The binder covers a mostly helical patch on thiamine phosphate synthase from Periweissella beninensis. Small and branched nonpolar side chains lie in the middle of this surface, with a glutamate beside them and a loop at one edge.

Target sequence: MLKFETNMLQCYLVVGRQDLKPGTDILEFVAIALASGVTAVQYREKGPMAPNDTTKQAIALGLRRVTKQYNVPLIIDDDWQLALQCQADGIHIGQSDVKVTELVNILTQRSLQPPFIGLSVSTPEQMPNAIIASHLSYIGSGPIFATNSKQDADPVIGIVGLRKIIAITNLPIVAIGGIDYNNIQYLKNLPISGVAIISALTKAPINKLPTIVQQLKFNF

Starting sequence of the 65-residue minibinder: SEAEEELAAFRSLAEKPGIDREAFSSLLLEMLIEYKGNAEVPRALISIAAEWQKRYQAYLKRKRR

Predicted structure:
Amino acid sequence: MLKFETNMLQCYLVVGRQDLKPGTDILEFVAIALASGVTAVQYREKGPMAPNDTTKQAIALGLRRVTKQYNVPLIIDDDWQLALQCQADGIHIGQSDVKVTELVNILTQRSLQPPFIGLSVSTPEQMPNAIIASHLSYIGSGPIFATNSKQDADPVIGIVGLRKIIAITNLPIVAIGGIDYNNIQYLKNLPISGVAIISALTKAPINKLPTIVQQLKFNF
Amino acid sequence: SEAEEELAAFRSLAEKPGIDREAFSSLLLEMLIEYKGNAEVPRALISIAAEWQKRYQAYLKRKRR
């Protein structure tokens, strides 16, 4: 299992089967994205057409195999049981998911090398206290711009909202929501660690992925 | 070179009518992993896969008519 490193956030793919064009295999797509230079992969399924548990497990195991070949972390959204089953490197949770302290207890009881934890923090009020935050490797903040990619989209926070989060933490931040080639310029001078991308990668022609990843990837 | 021969073979297979989806995906994944870190081969593989995907999407749309 990979230990968390801040450079893993430089170009962070978030993908589930429902984000892809019809007929696109998710393992194939992720392999192409890895070859194009994404630095982390989060497996996230949403909506009423999400795969059943058996199919999710098969997909997660395949993603684990491919991401391991590229030495890129696999992060599982929400489902800590699936994360342990596929030996994911990380787990990402939101504000309505399991509490950080409960998750830490579960993981340390079930794993000698528990996955790293990311938390969605989009307002200052959502930031956990220092004791709880000490268990986190990174936070995700957004949506920065308008987007239809997340099923339960929170209010857009913009650059102004993102700066409020930057001001209150030293945790690595990955910005998410509505980010693409046209607006990335507004983020690259901020003291964040990178961007998490769904539709700008999952809906793009696959022959453009190497160029798009190069354009979106943070370098530090 | 061996890489050029393998790319040509992959392109020929990918351009065949009737190749099934699973066979295409398996070979692509295998070659992407085999040539991981190579300066040119991954981009060529992705270009071939993009051409295949366009034909596959067009095929899917025709089935709906």

The binder's second helix lies across target Glu28, Ala31 and Ile32 and reaches Gln69 and Tyr70. Its third helix runs from target Pro210, Ile206 and Asn207 to the loop at Pro22 to Thr24. Structures and outcomes alike come from computer prediction, with nothing measured in a laboratory. Each design is compared with its parent, the best sequence so far, and substitutions always refer to the binder.

We begin with A50L, Q53S and Q57R in the third helix. Ala50 rests against target Ile206 and Asn207, while Gln53 and Gln57 hydrogen-bond to target Thr24 and the Pro22 backbone. The variant's affinity is estimated to be far lower than the parent's. No reliable complex emerges; crowding at position 50 or loss of the hydrogen bonds could be responsible.

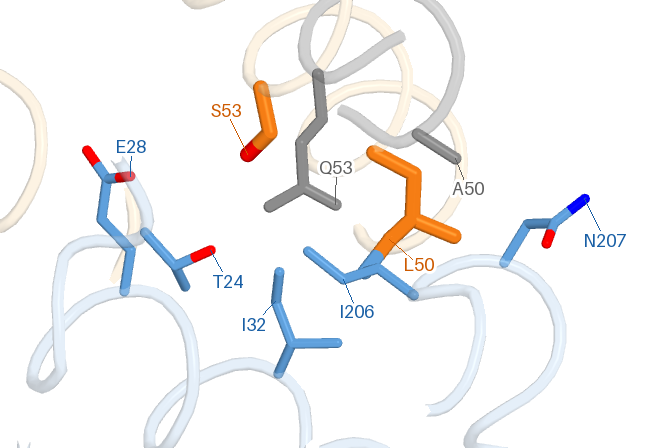
A50L and Q53S near target Thr24, Glu28, Ile206 and Asn207, with old side chains gray, new ones orange and target residues blue. Here and below, any dashes link polar atoms that lie close in one sampled model; the text counts only contacts that most of the models share.

P42V replaces a third-helix proline that has no lasting contact with the target. Predicted binding gets much worse. The binder sits differently, and valine makes no lasting contact either. Proline may help define the start of this helix, an indirect role that contacts would not reveal.

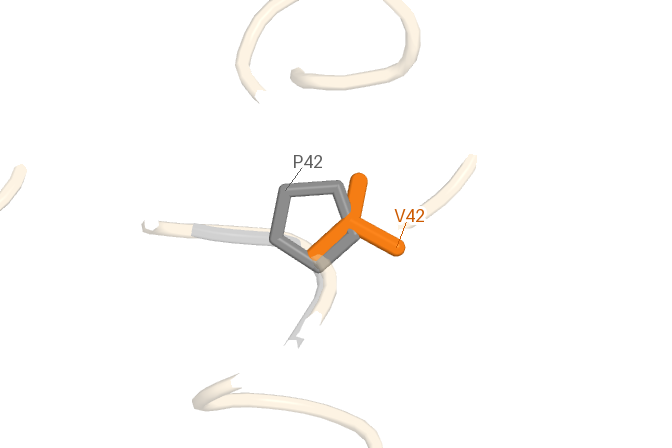
P42V in superimposed models, with no target residue close enough to show.

Next come F24R, K36Y and I46Y. Phe24 lies against target Glu28, loop residue Lys36 touches target Tyr70 and hydrogen-bonds to the Gln69 backbone, and Ile46 meets target Ile32 and Pro210. Modelled affinity falls steeply, and the binder's placement becomes uncertain. Tyrosine may fit poorly in the space Ile46 fills, though either companion could also contribute.

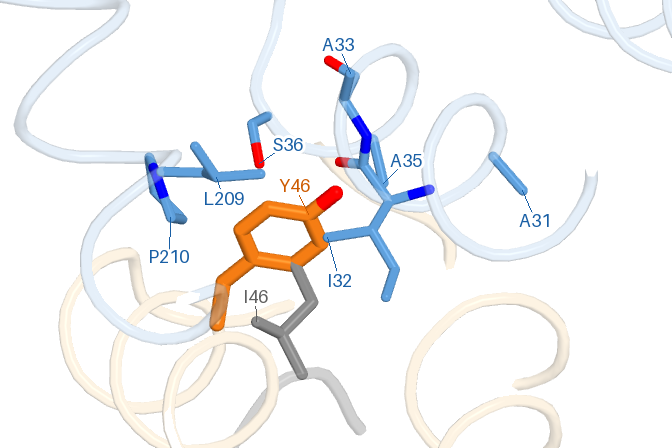
I46Y in superimposed models, with target residues including Ile32, Ala35 and Pro210.

Consider L32Y, Q53L and Q57N. Leu32, in the second helix, nestles against target Ala31 and Ile32, and its backbone hydrogen-bonds to target Tyr70; the glutamines bond to the target loop. Expected binding is greatly diminished. The binder docks differently, with none of the new residues in sustained contact. Enlarging a central side chain while altering both loop contacts plausibly undermines the original fit.

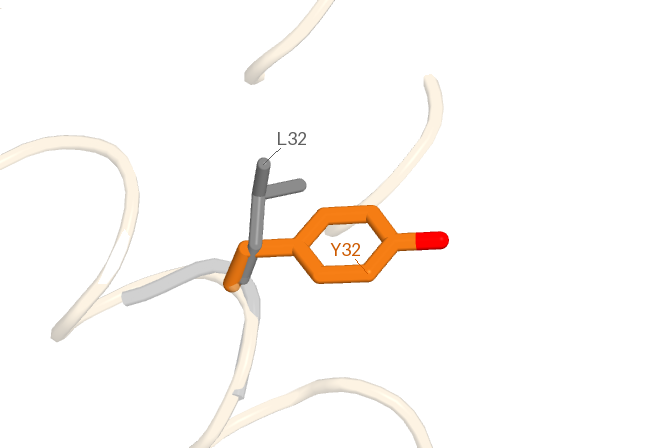
L32Y in superimposed models, with no target residue within drawing range.

Another design combines L28Y, A50W and L60V. Leu28 contacts target Glu28 and Ile32, Ala50 faces target Ile206 and Asn207, and Leu60 grazes target Gly23. Its estimated affinity is far below the parent's, with no dependable arrangement of the chains. The aromatic rings may be too bulky, but no substitution is tested separately.

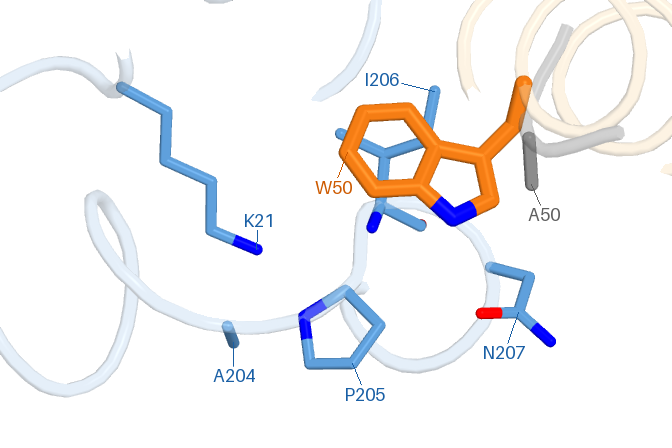
A50W in superimposed models, near target Pro205, Ile206 and Asn207.

With R43P, which replaces a third-helix arginine lying against target Pro210, predicted binding gets much worse. The model cannot settle on a complex. Besides removing a long side chain, this puts a second proline directly after Pro42, which may distort the helix.

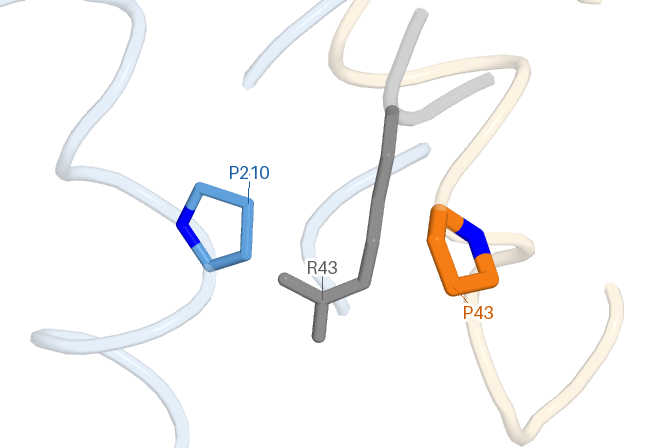
R43P beside target Pro210.

L32E, I46R and L60G alter the leucine on target Ala31 and Ile32, the isoleucine on target Ile32 and Pro210, and the leucine skimming target Gly23. Computed affinity drops sharply. The binder shifts, and none of the replacements keeps hold of the target. Burying a charge costs favorable interactions with water, so glutamate and arginine probably suit this nonpolar patch poorly.

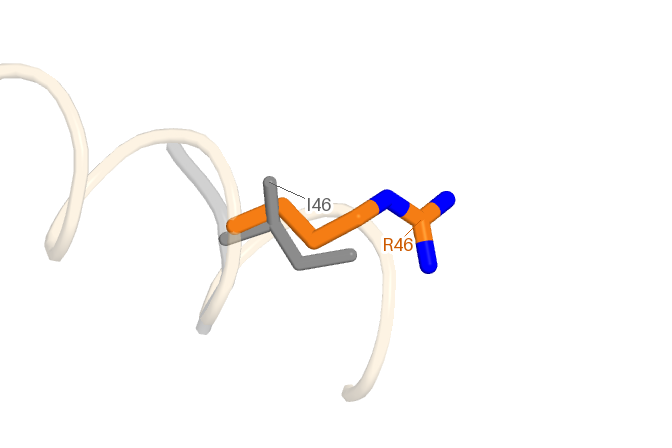
I46R in superimposed models, with no target residue near enough to appear.

Now take K36F, I46K and L60W, at positions that touch target Gln69 and Tyr70, Ile32 and Pro210, and marginally Gly23, respectively. Predicted binding is severely diminished, and no trustworthy pose results. Phenylalanine cannot make lysine's side-chain hydrogen bond, and position 46 again receives a charge; either might matter.

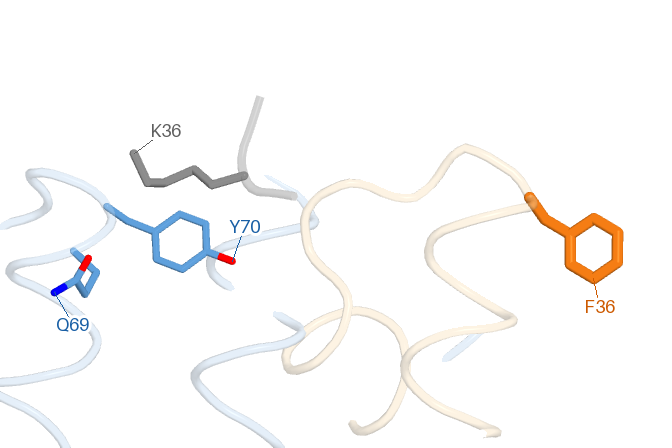
K36F in superimposed models, beside target Gln69 and Tyr70.

L13F changes a first-helix leucine with no regular target contact. The variant's affinity is estimated to be much lower than the parent's. Its position on the target is unresolved, and interface contacts offer no explanation. The larger ring may disturb the binder's own packing.

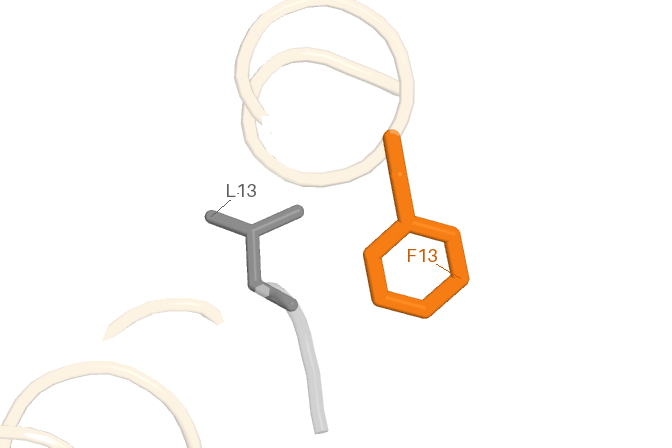
L13F in superimposed models, with no target residue close enough to show.

E5R, E34K and S47Q fall in the first, second and third helices, at positions without persistent target contacts. Predicted binding gets better. Gln47 now hydrogen-bonds to target Asn207, while Arg5 and Lys34 stay uninvolved and binder Phe24 loses touch with target Glu28. Glutamine's longer reach is a plausible cause, but the charge reversals cannot be excluded. This design becomes the parent, carrying all three substitutions forward.

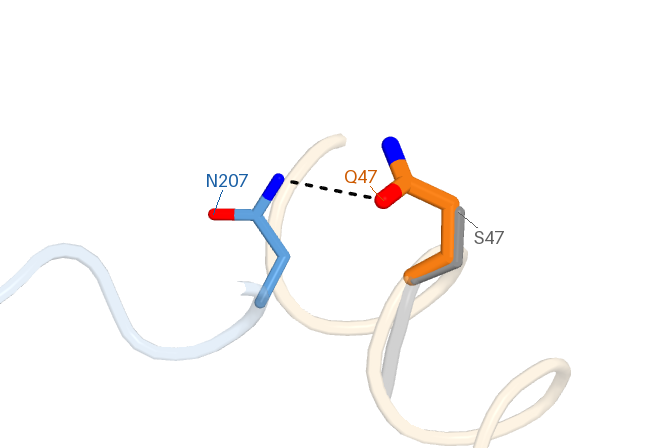
S47Q beside target Asn207.

In this parent, Leu32 touches target Ala31, Ile32 and Ala35 and bonds to Tyr70, Lys36 engages target Gln69 and Tyr70, and Arg43 meets target Pro210. With L32M, K36L and R43V, modelled affinity falls. Met32 retains only target Ile32, Leu36 touches the same neighbors without a hydrogen bond, and Val43 loses contact. Binder Ser25 gains contact with target Asp25, but binder Leu28 and Gln47 release target Ile32 and Asn207, suggesting a generally looser fit.

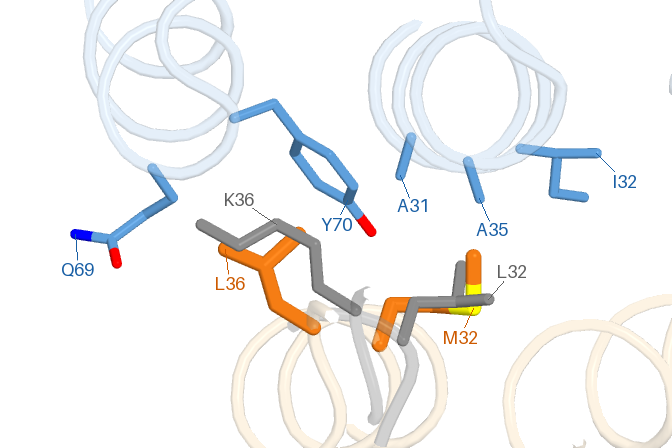
L32M and K36L near target Ala31, Ile32, Ala35, Gln69 and Tyr70.

Q53H replaces a glutamine that now leans on target Ile206. Expected binding is essentially preserved. Histidine hydrogen-bonds to target Glu28, and binder Arg21 and Ser25 add packing against target Gly23 and Glu28. The gains may simply offset the lost contact, and the parent is retained.

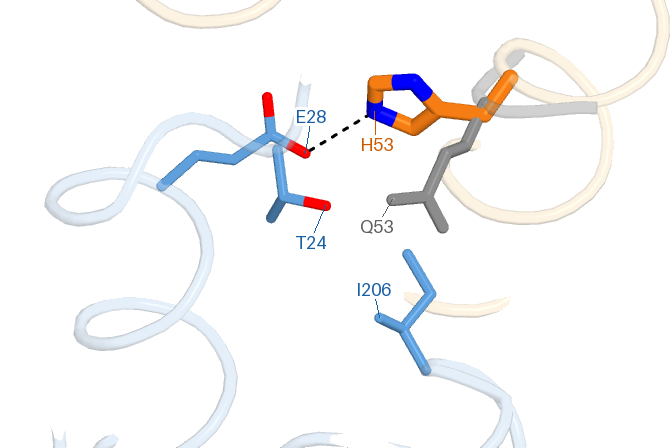
Q53H among target Thr24, Glu28 and Ile206.

R64G removes a side chain near the binder's C-terminus that has no stable target contact. Estimated affinity is close to the parent's. Glycine makes no contact either, and its flexibility is probably harmless so near the chain's end. It is not carried forward.

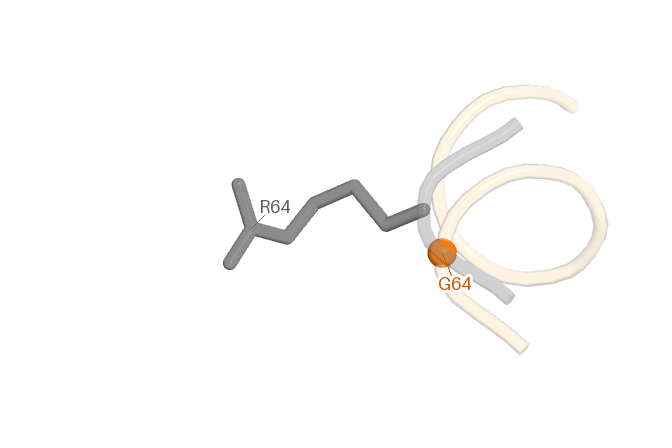
R64G, with no target residue within drawing range.

For Y56F, at a third-helix tyrosine that only brushes target Gly23, predicted binding stays about where it was. Phenylalanine makes the same glancing contact, so the hydroxyl appears dispensable. The parent keeps its tyrosine.

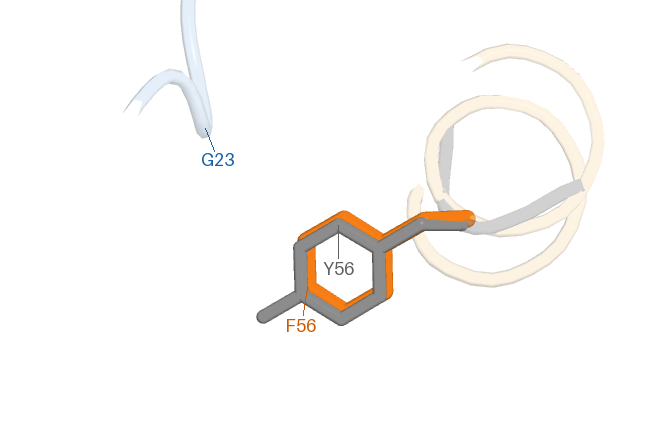
Y56F near target Gly23.

L32I, I33K and Y56V change the central leucine on target Ala31, Ile32 and Ala35, its neighbor on target Gln69, and the tyrosine near target Gly23. Computed affinity falls a long way, leaving no convincing complex. Isoleucine branches closer to the backbone than leucine and may fit poorly here, but the added charge or lost ring could matter as much.

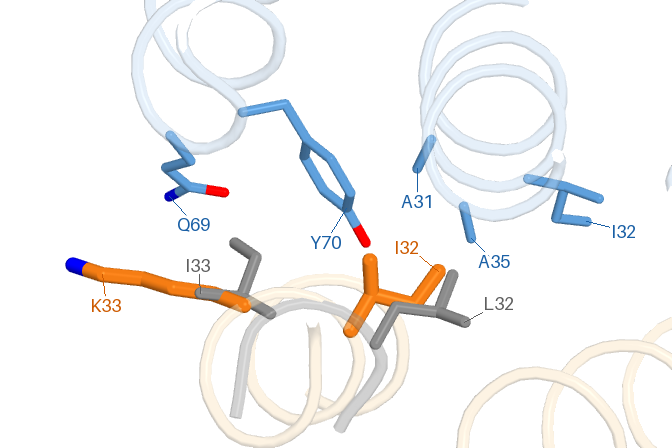
L32I and I33K near target Ala31, Ile32, Ala35, Gln69 and Tyr70.

L29I alters a second-helix leucine that, in the current parent, rests on target Val66. Predicted binding is enhanced. Ile29 instead contacts target Leu27, Glu28 and Ala31, and binder Ser25 gains packing against target Glu28. Since the two side chains are isomers, the gain probably reflects a shape better matched to this target helix. This design becomes the parent.

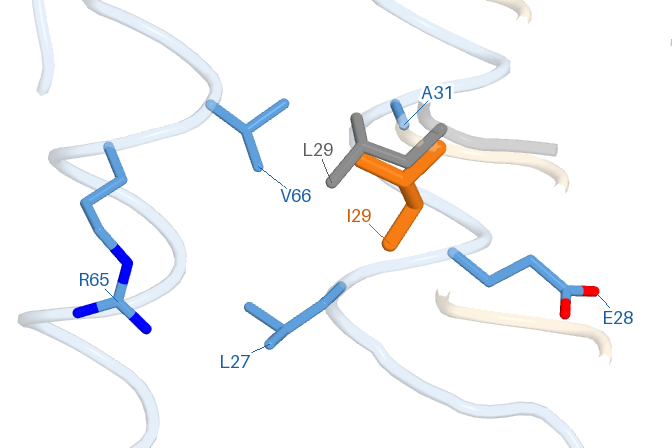
L29I among target Leu27, Glu28, Ala31 and Val66.

K63L replaces a lysine near the end of the third helix with no sustained target contact. The variant's affinity is estimated to be similar to the parent's. Leucine also stays clear, so its nonpolar surface presumably gains nothing, and it is not adopted.

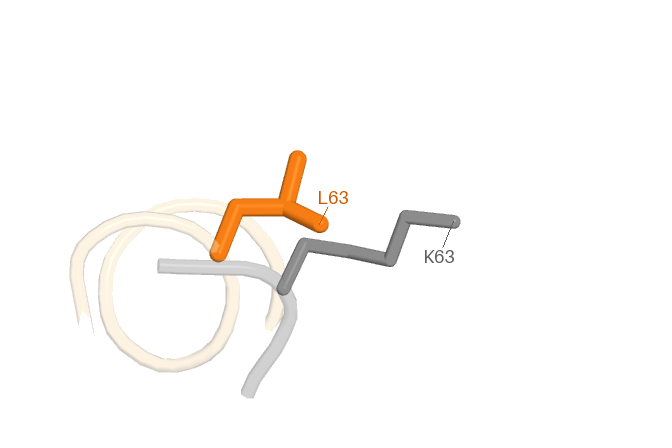
K63L, with no target residue near enough to appear.

The best design overall therefore carries E5R, L29I, E34K and S47Q. Its interface is modelled with confidence, and it is predicted to bind better than the starting design.

Final sequence: SEAERELAAFRSLAEKPGIDREAFSSLLIEMLIKYKGNAEVPRALIQIAAEWQKRYQAYLKRKRR

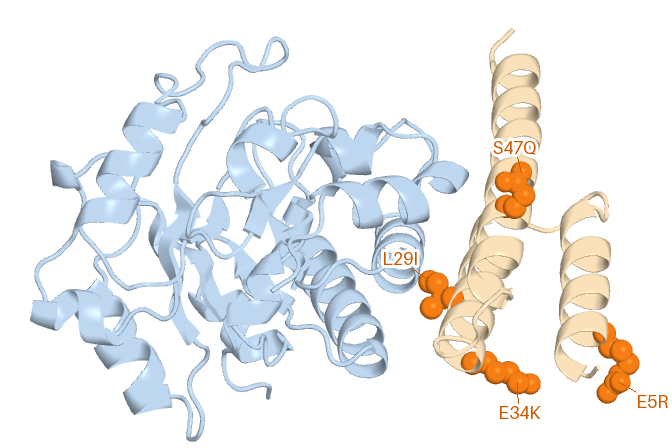
The whole final complex, with the target pale blue, the binder pale orange and side chains that differ from the start shown as orange spheres.

For this target, the predictions favor a closely fitted aliphatic center. Binder Leu28, Leu32 and Ile46 surround target Ile32, Ile29 fits against target Leu27, Glu28 and Ala31, and small Ala50 faces target Ile206 and Asn207. Of these, only position 29 is tested alone, and there isoleucine is preferred to leucine.

Around that center, the favored design supplies hydrogen-bonding side chains: Arg21, Ser25 and Gln53 to target Glu28, with Arg21 forming a salt bridge, Gln47 to target Asn207, and Gln57 to the target's Pro22 backbone. Histidine serves about equally at position 53. At the edges, binder Ile33 meets target Gln69, Lys36 meets Gln69 and Tyr70, and Arg43 meets Pro210.

The predictions argue against aromatic rings at binder positions 28, 32, 46 and 50 and charges at 32 and 46, although that evidence comes from combined substitutions. Single substitutions warn against proline at 43, valine at 42 and phenylalanine at 13, so even residues away from the interface deserve care. The changes at 63 and 64, and loss of the hydroxyl at 56, leave predicted binding about the same.